The target is the small subunit of exodeoxyribonuclease 7 from Corynebacterium nuruki, which in bacteria partners with a large subunit to degrade single-stranded DNA.

Target sequence: MTEPTQQQTFRPLDDLSYEQARDELVEVVKILELGQMSLDESLRYWERGEELAAYCGRYLDGASKKVEEALARRDGEGQGREQGPEQGQA

The binder is a 79-residue helical miniprotein, and this was its starting form.

Starting binder sequence: SEEIFEKIKEKIRYAKSNPNPSFRAAVYAAFYLYAKYGSPNGASEAEEILELLSEDEEDEELKEFLKRMLRKIRKIIYN

Computed backbone of the complex, before any changes:
Amino acid sequence: MTEPTQQQTFRPLDDLSYEQARDELVEVVKILELGQMSLDESLRYWERGEELAAYCGRYLDGASKKVEEALARRDGEGQGREQGPEQGQA
Amino acid sequence: SEEIFEKIKEKIRYAKSNPNPSFRAAVYAAFYLYAKYGSPNGASEAEEILELLSEDEEDEELKEFLKRMLRKIRKIIYN
Repeated sequence: MTEPTQQQTFRPLDDLSYEQARDELVEVVKILELGQMSLDESLRYWERGEELAAYCGRYLDGASKKVEEALARRDGEGQGREQGPEQGQA
Repeated sequence: SEEIFEKIKEKIRYAKSNPNPSFRAAVYAAFYLYAKYGSPNGASEAEEILELLSEDEEDEELKEFLKRMLRKIRKIIYN
């Protein structure tokens, strides 16, 4: 079923990988470029785009911090099995 | 990227002539996101363009939307 994404509940940012957030941001921009939505929908998509872009920026900053924390943890615990929504490593 | 940015600026020209504020809003929102996150110098150029768009915009709700975009872009430039 091909359905235009007009009024949608966006996925929580914490559930998205960096790559997924980037892909969604590209989609948000493409949908906005079509100009086939109400002003309210444009505002909602714009706000989502802002959230995705901020998330991507925080993700990159957090990845640097998490690398530092992982190195400190490796001295005490050492773990690379359970990765959160860090910089995409695959 | 710079080539894509030039294309979106051309779309701004077409959007300005469109009488439908919903169409204009959507294209302006796409421009904002592209300029802010898709181009190294986009934020500075977007500030200039968004200011002119805001001054020219007749629809009050869209004008407020543009001013909101301006505030967010200025945070990036002046941090």

The structures here are computed models, and every shift in binding is a prediction that no experiment has checked.

The site on the target is formed by two helices and the loop joining them. The first helix offers a greasy strip, L25, V28, V29, L32 and L34, with the acidic E33 beside it. The loop contributes G35, M37 and S38. The second helix adds L39, S42, L43, W46, G49 and A53, along with two more acids, E47 and E50. The binder covers this surface mainly with its helices 2 and 4. In the starting model, binder L33 and F65 sat against the greasy residues, small alanines at 26, 29 and 30 lay close to the first target helix, and K36 and R68 formed salt bridges with target E50 and E47. Each candidate below is compared with the working design, the best version up to that point.

## Candidate 1: M69H

The mutation M69H, on binder helix 4, ranked lower than the working design, which stayed unchanged. M69 had rested against target W46. The model could not place H69 with confidence, so its new contacts are unknown. A plausible reason is that histidine, more polar than methionine, is a poorer partner for the broad, greasy face of tryptophan.

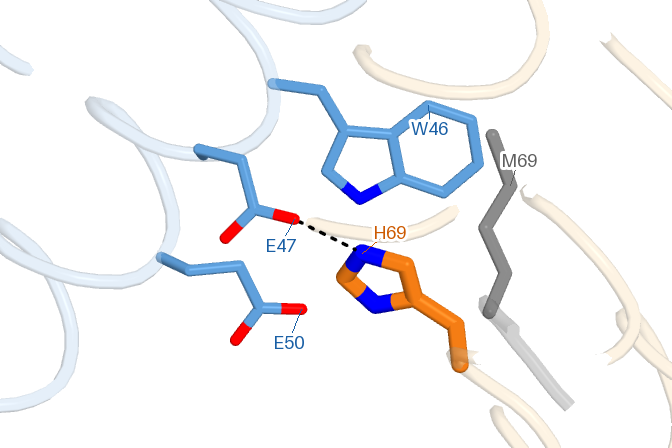
M69H on the binder, with target residues W46, E47 and E50; the old side chain is gray, the new one orange and the target's residues blue. Here and below, any dashes link polar atoms that lie close in one sampled model; the text counts only contacts that most of the models share.

## Candidate 2: L33I

L33I, in the middle of binder helix 2, was predicted to impair binding, so L33 was kept. That leucine touched target V29, W46 and G49, bridging the two target helices. Isoleucine is equally greasy and has the same number of atoms, but it branches closer to the backbone. The difference in shape may have mattered, though the new side chain had no reliable position in the model.

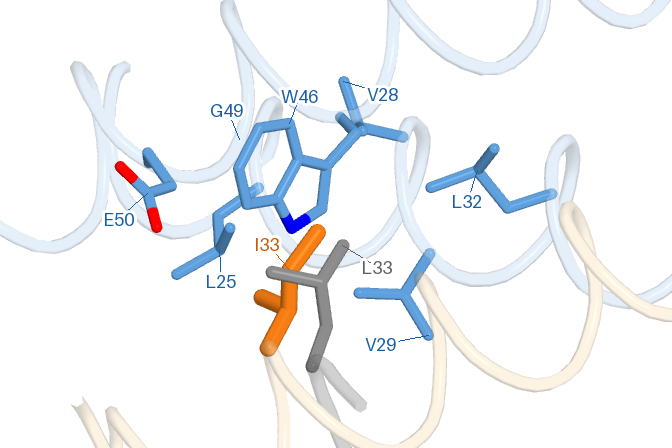
L33I on the binder, with target residues including V29, L32, W46 and G49.

## Candidate 3: I8F + L33N

This candidate joined I8F on binder helix 1 to L33N on helix 2, and it scored far below the working design, which was not altered. I8 had contacted target E33, and L33 had contacted V29, W46 and G49. Neither replacement could be placed dependably. Putting a polar asparagine among greasy target residues is a likely part of the problem, but the two mutations were never separated, so the blame cannot be divided.

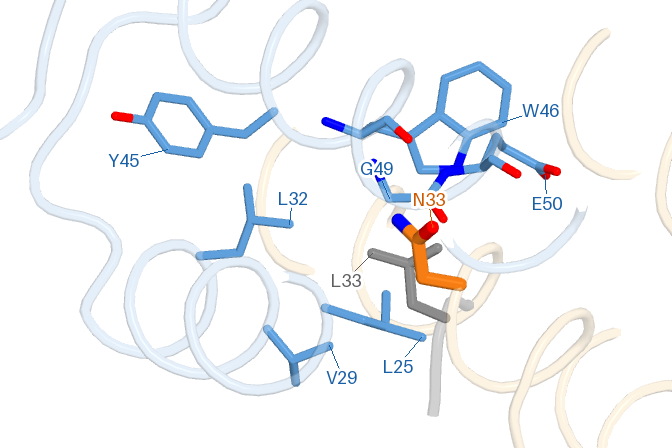
L33N on the binder, laid onto the earlier design's pose, with target residues including V29, W46 and G49.

## Candidate 4: A29Y

With A29Y, on binder helix 2, the complex was predicted to be strongly destabilized, and the working design kept its alanine. A29 sat against target L32 and W46, where the two chains come close together. Tyrosine is far larger, and probably could not fit without pushing the partners apart. That remains an inference, because the model offered no firm position for Y29.

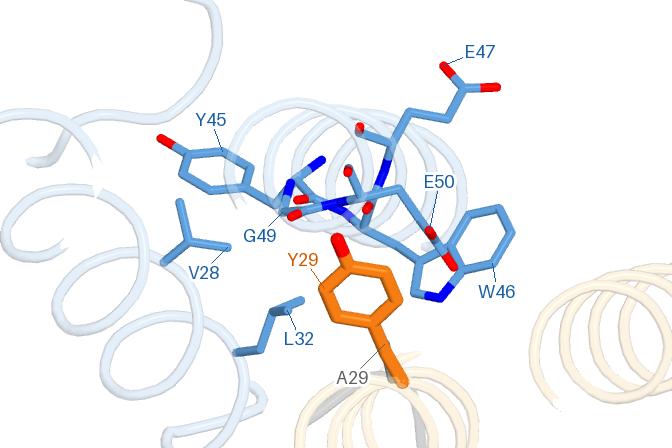
A29Y on the binder, laid onto the earlier design's pose, with target residues including L32, W46 and G49.

## Candidate 5: F65T

F65T, on binder helix 4, was less likely to bind, by the model, and was not carried forward. F65 had lain against target L43 and W46. Threonine is smaller and carries a hydroxyl, so it likely gave up much of the greasy surface that the phenylalanine had offered. Where T65 itself would settle was unclear.

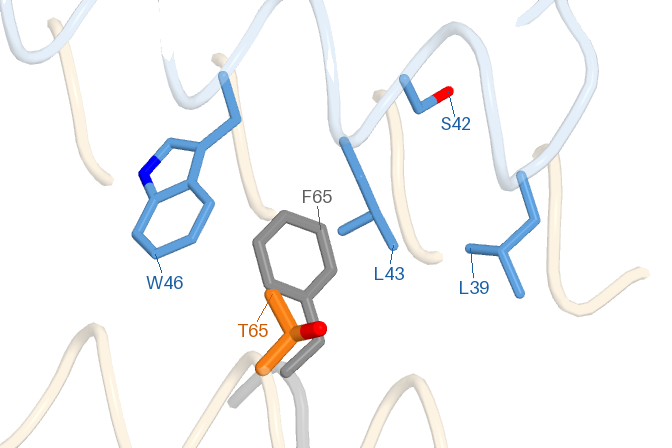
F65T on the binder, with target residues L39, S42, L43 and W46.

## Candidate 6: A26M

A26M, near the start of binder helix 2, ranked far lower, leaving the working design as it was. A26 had touched target L32 and G35, at the point where the first target helix runs into the loop. Methionine is greasy enough for such a neighborhood, so its extra length is the likelier trouble. Its placement in the model was too uncertain to show what it did instead.

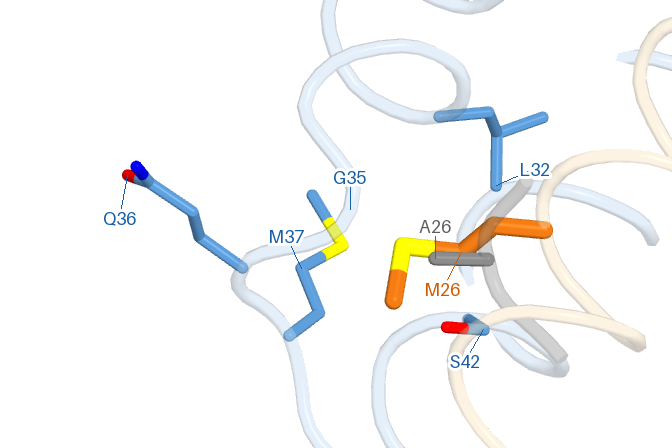
A26M on the binder, with target residues including L32, G35, M37 and S42.

## Candidate 7: L33V + E61Q

The pair L33V, on binder helix 2, and E61Q, on helix 4, was predicted to impair binding severely, so neither entered the working design. L33 had held its place against target V29, W46 and G49, while E61 had rested on L39. Valine is shorter than leucine and may have filled the space less well. The contribution of E61Q cannot be read from this pair, and neither new side chain was confidently modelled.

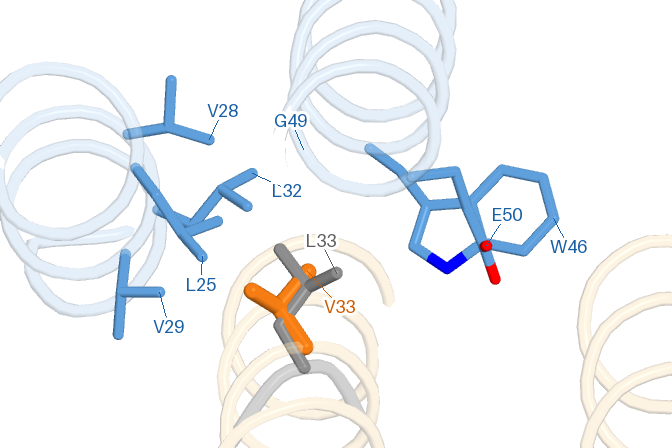
L33V on the binder, laid onto the earlier design's pose, with target residues including V29, W46 and G49.

## Candidate 8: F65I

F65I, a second test of this position on binder helix 4, scored below the working design, and F65 stayed. The original ring had contacted target L43 and W46. Isoleucine is still greasy, so lost greasiness alone is not a full account; the flat aromatic ring may itself be worth something beside a tryptophan. The modelled position of I65 was not dependable.

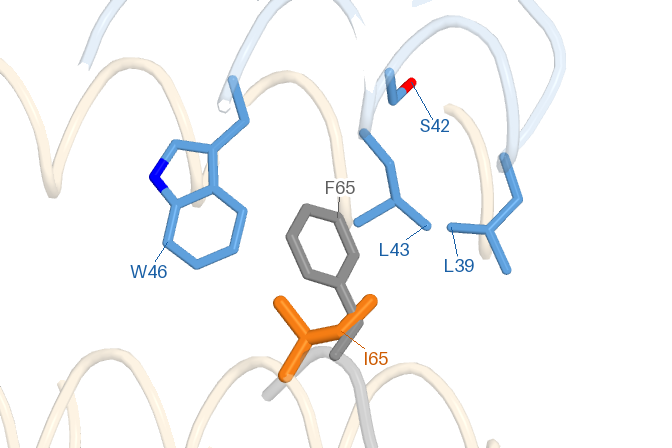
F65I on the binder, with target residues L39, S42, L43 and W46.

## Candidate 9: A26E + E61Q

A26E on binder helix 2 together with E61Q on helix 4 ranked lower, and the working design went on without them. A26 had contacted target L32 and G35; E61 had contacted L39. Glutamate at 26 brings both bulk and charge to a spot that had held a small, greasy side chain, a likely handicap. The two effects were not separated here, and the model settled neither side chain.

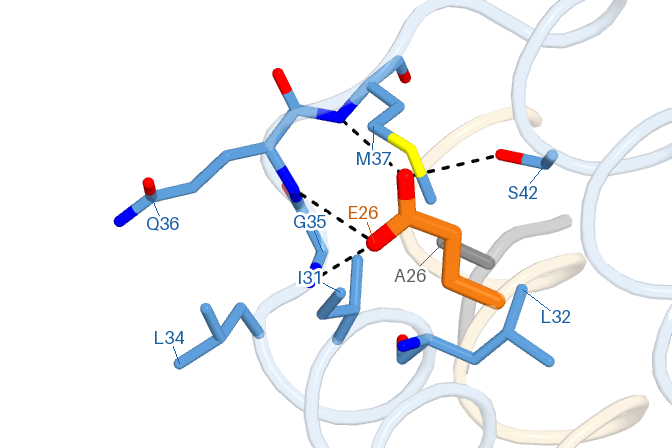
A26E on the binder, with target residues including L32, G35, M37 and S42.

## Candidate 10: E61I

E61I, on binder helix 4, was predicted to destabilize the complex, so E61 remained. The glutamate had lain against target L39, with the acidic D40 next to it. On paper, a greasy isoleucine should suit a leucine. The contacts do not explain the result, since I61 had no trustworthy position.

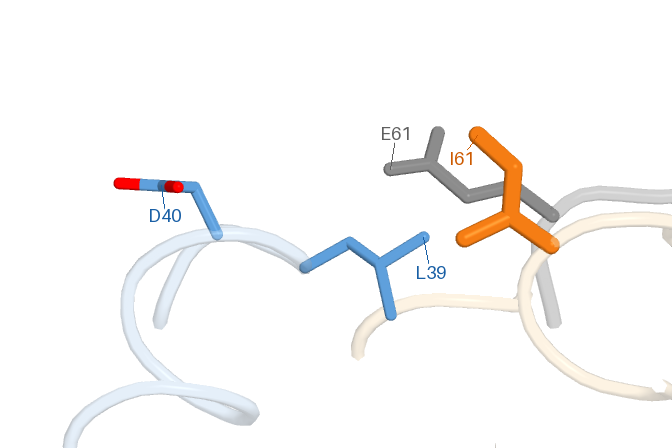
E61I on the binder, with target residues L39 and D40.

## Candidate 11: A26E

A26E, this time alone on binder helix 2, was much less likely to bind, by the model, and A26 was retained. The alanine's contacts with target L32 and G35 were again at stake, and again the glutamate could not be placed securely. Because nothing else changed, the predicted loss belongs to this mutation. Its size and charge both seem out of keeping with the spot.

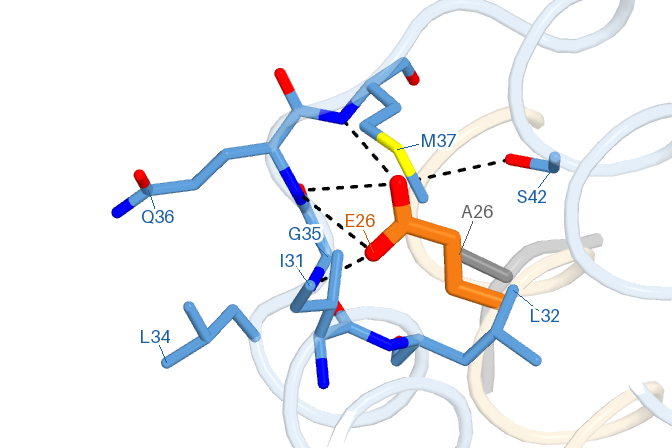
A26E on the binder, with target residues including L32, G35, M37 and S42.

## Candidate 12: A30W + K72R

A30W on binder helix 2, combined with K72R on helix 4, ranked higher and became the working design. A30 had touched target L32 and E33; W30 kept both and reached V29 as well. K72 had rested on W46 and E50; R72 stayed on W46 and formed salt bridges with E47 and E50. Elsewhere, the backbone of A26 now hydrogen-bonded to target S42, and R68 reached L43. Tryptophan's larger greasy surface probably helped, but the two mutations came together, so the credit is shared.

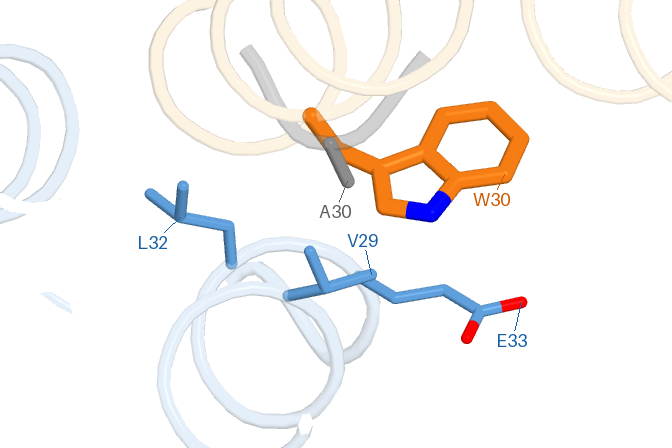
A30W on the binder, with target residues V29, L32 and E33.

## Candidate 13: Y37L

Y37L, toward the end of binder helix 2, was predicted to improve binding by a large margin, and it joined the working design. Y37 had contacted target L25 and A53; L37 kept only L25. A contact was therefore lost while the ranking rose, so the contact list does not explain the gain. One possibility is that a wholly greasy side chain is more at ease here than one carrying a hydroxyl.

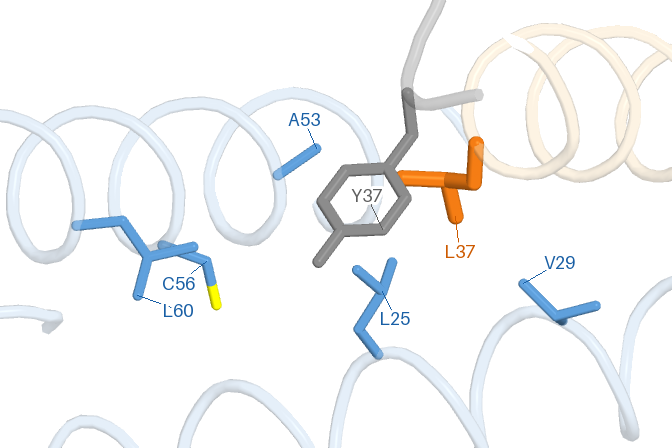
Y37L on the binder, with target residues including L25, V29 and A53.

## Candidate 14: E61K

E61K, on binder helix 4, ranked far lower, and the working design kept its glutamate. E61 had touched target L39 while sitting near D40, which has the same charge. K61 still touched L39 and turned that awkward pairing into a salt bridge with D40. By simple charge-matching this should have helped. The contacts offer no explanation, which is a reminder that one more salt bridge does not guarantee a better prediction.

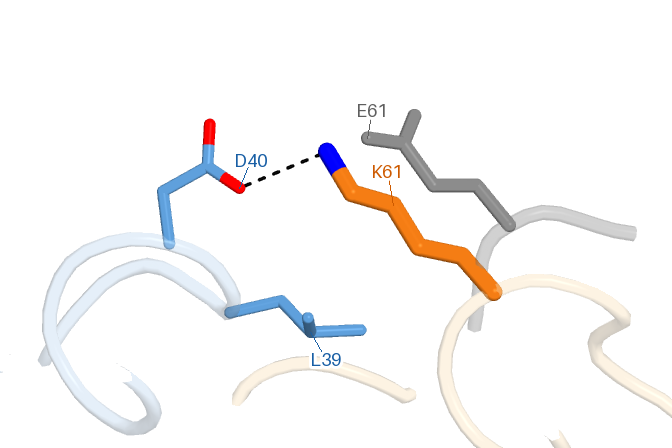
E61K on the binder, with target residues L39 and D40.

## Candidate 15: A26N

A26N, on binder helix 2, scored below the working design and was dropped. A26 had touched target G35 and M37, and its backbone had hydrogen-bonded to S42. N26 kept the two contacts, and its side chain hydrogen-bonded to the backbone of M37, but the bond to S42 was gone. Binder S22 also gained a hydrogen bond to the backbone of L39. The new bonds evidently did not make up the difference; asparagine's added size and polarity may be the cost.

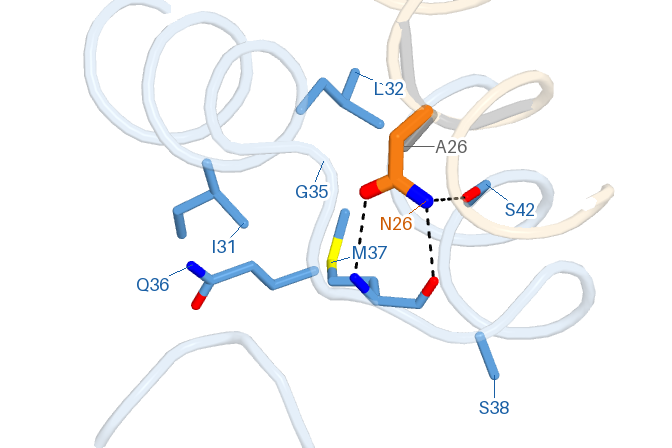
A26N on the binder, with target residues including G35, M37, S38 and S42.

## Candidate 16: V27M + R72Y

V27M on binder helix 2 and R72Y on helix 4, tried together, were predicted to impair binding badly, and the working design was left alone. V27 had made only slight contact with target L32, whereas M27 sat against E33. R72 had rested on W46 with a salt bridge to E50; Y72 touched both residues but, being uncharged, could not keep that bridge. Y32 also lost its hydrogen bond to E50, and R68 its contacts with L43 and W46. Losing a positive charge beside acidic residues is a reasonable suspect, though V27M may share the blame.

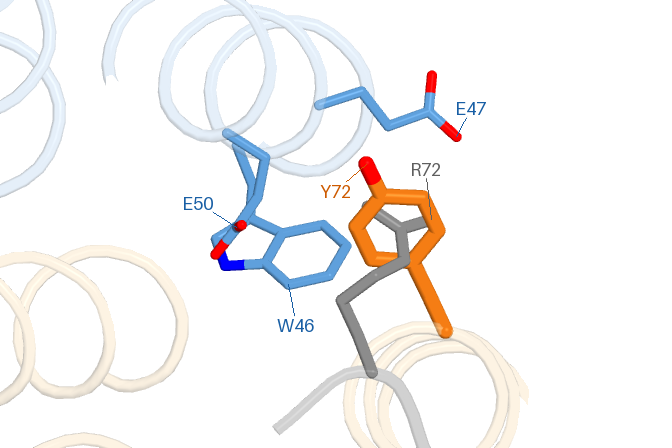
R72Y on the binder, with target residues W46, E47 and E50.

## Candidate 17: F65Y

F65Y, on binder helix 4, was far less likely to bind, by the model, so the phenylalanine stayed. F65 had contacted target S42, L43 and W46. Y65 kept all three, added L39, and hydrogen-bonded to the backbone of S42. More contacts thus came with a much poorer ranking, which the contacts cannot account for. The added hydroxyl may carry a cost in such greasy surroundings.

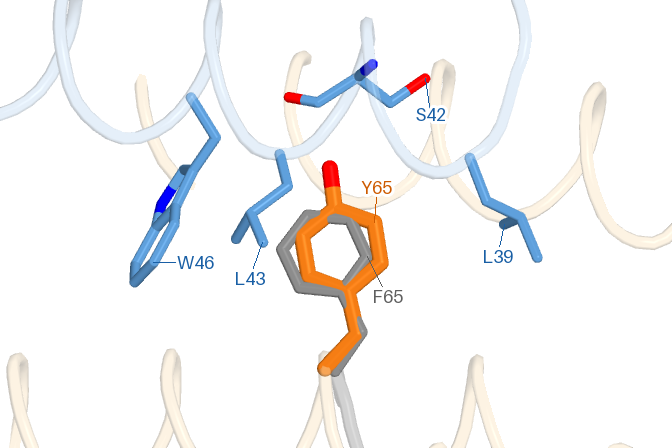
F65Y on the binder, with target residues L39, S42, L43 and W46.

## Candidate 18: L37A

L37A, on binder helix 2, was predicted to destabilize the complex strongly, and L37 was kept. The leucine had rested on target L25. Alanine, cut back almost to the backbone, made no lasting contact with the target. The simplest reading is that this position needs enough greasy bulk to reach L25.

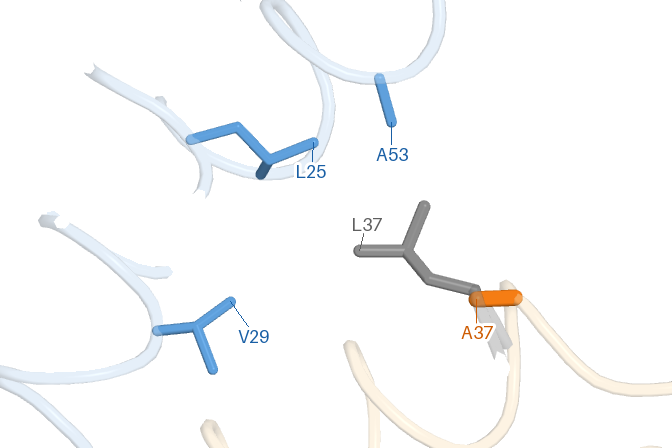
L37A on the binder, with target residues L25, V29 and A53.

## Candidate 19: S22D

S22D, at the start of binder helix 2, ranked higher and was taken into the working design. S22 had touched target S38. D22 kept that contact, and its side chain hydrogen-bonded to the backbone of L39. Binder L62, on helix 4, also came to rest on L39. The added hydrogen bond is a plausible source of the predicted gain.

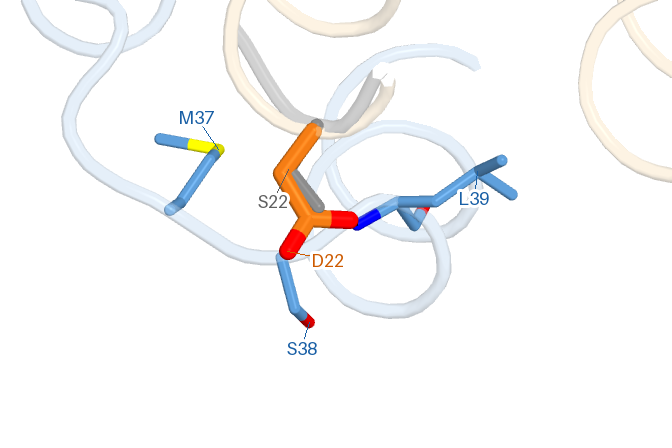
S22D on the binder, with target residues M37, S38 and L39.

## The final design and what this target wants

The last working design was the best overall, carrying S22D, A30W, Y37L and K72R, and it ranked far above the starting binder.

Final binder sequence: SEEIFEKIKEKIRYAKSNPNPDFRAAVYAWFYLYAKLGSPNGASEAEEILELLSEDEEDEELKEFLKRMLRRIRKIIYN

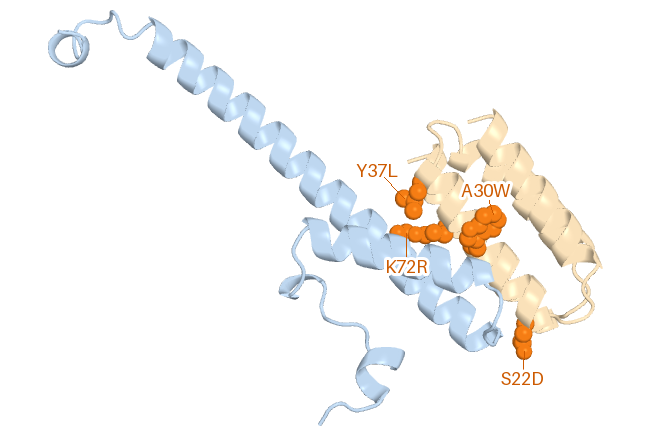
The whole final complex, with the target pale blue, the binder pale orange, and the side chains that differ from the start shown as orange spheres.

The predictions favor a greasy core on binder helix 2. Position 33 wants leucine, facing target V29, W46 and G49: isoleucine alone ranked lower, and valine and asparagine did too, though each of those came with a second mutation. Position 37 favors leucine against L25, above both tyrosine and alanine. Position 30 appears to welcome tryptophan across V29, L32 and E33, with the caution that it arrived alongside K72R.

Where the helices run close, small is favored. Position 26 kept its alanine against methionine, glutamate and asparagine, and position 29 kept its alanine against tyrosine. Bulk at either is best avoided.

On binder helix 4, position 65 favors phenylalanine beside L43 and W46; threonine, isoleucine and tyrosine all fell short, the last despite extra contacts. Methionine at 69 was preferred to histidine against W46.

The target's acids, E33, E47 and E50, invite positive charge. In the final model, K7 and K11 paired with E33, R68 with E47, and K36 and R72 with E50. Arginine at 72 fits this pattern, but it was never tested alone. Charge-matching has limits, however: at position 61, lysine paired with D40 and still ranked far below glutamate, and isoleucine did no better than rank lower too. Near the loop, aspartate at 22 is favored, where it can hydrogen-bond to the backbone of L39.

The broader lesson is to match size and greasiness first, and to treat an added contact as a hint, not as proof of better binding.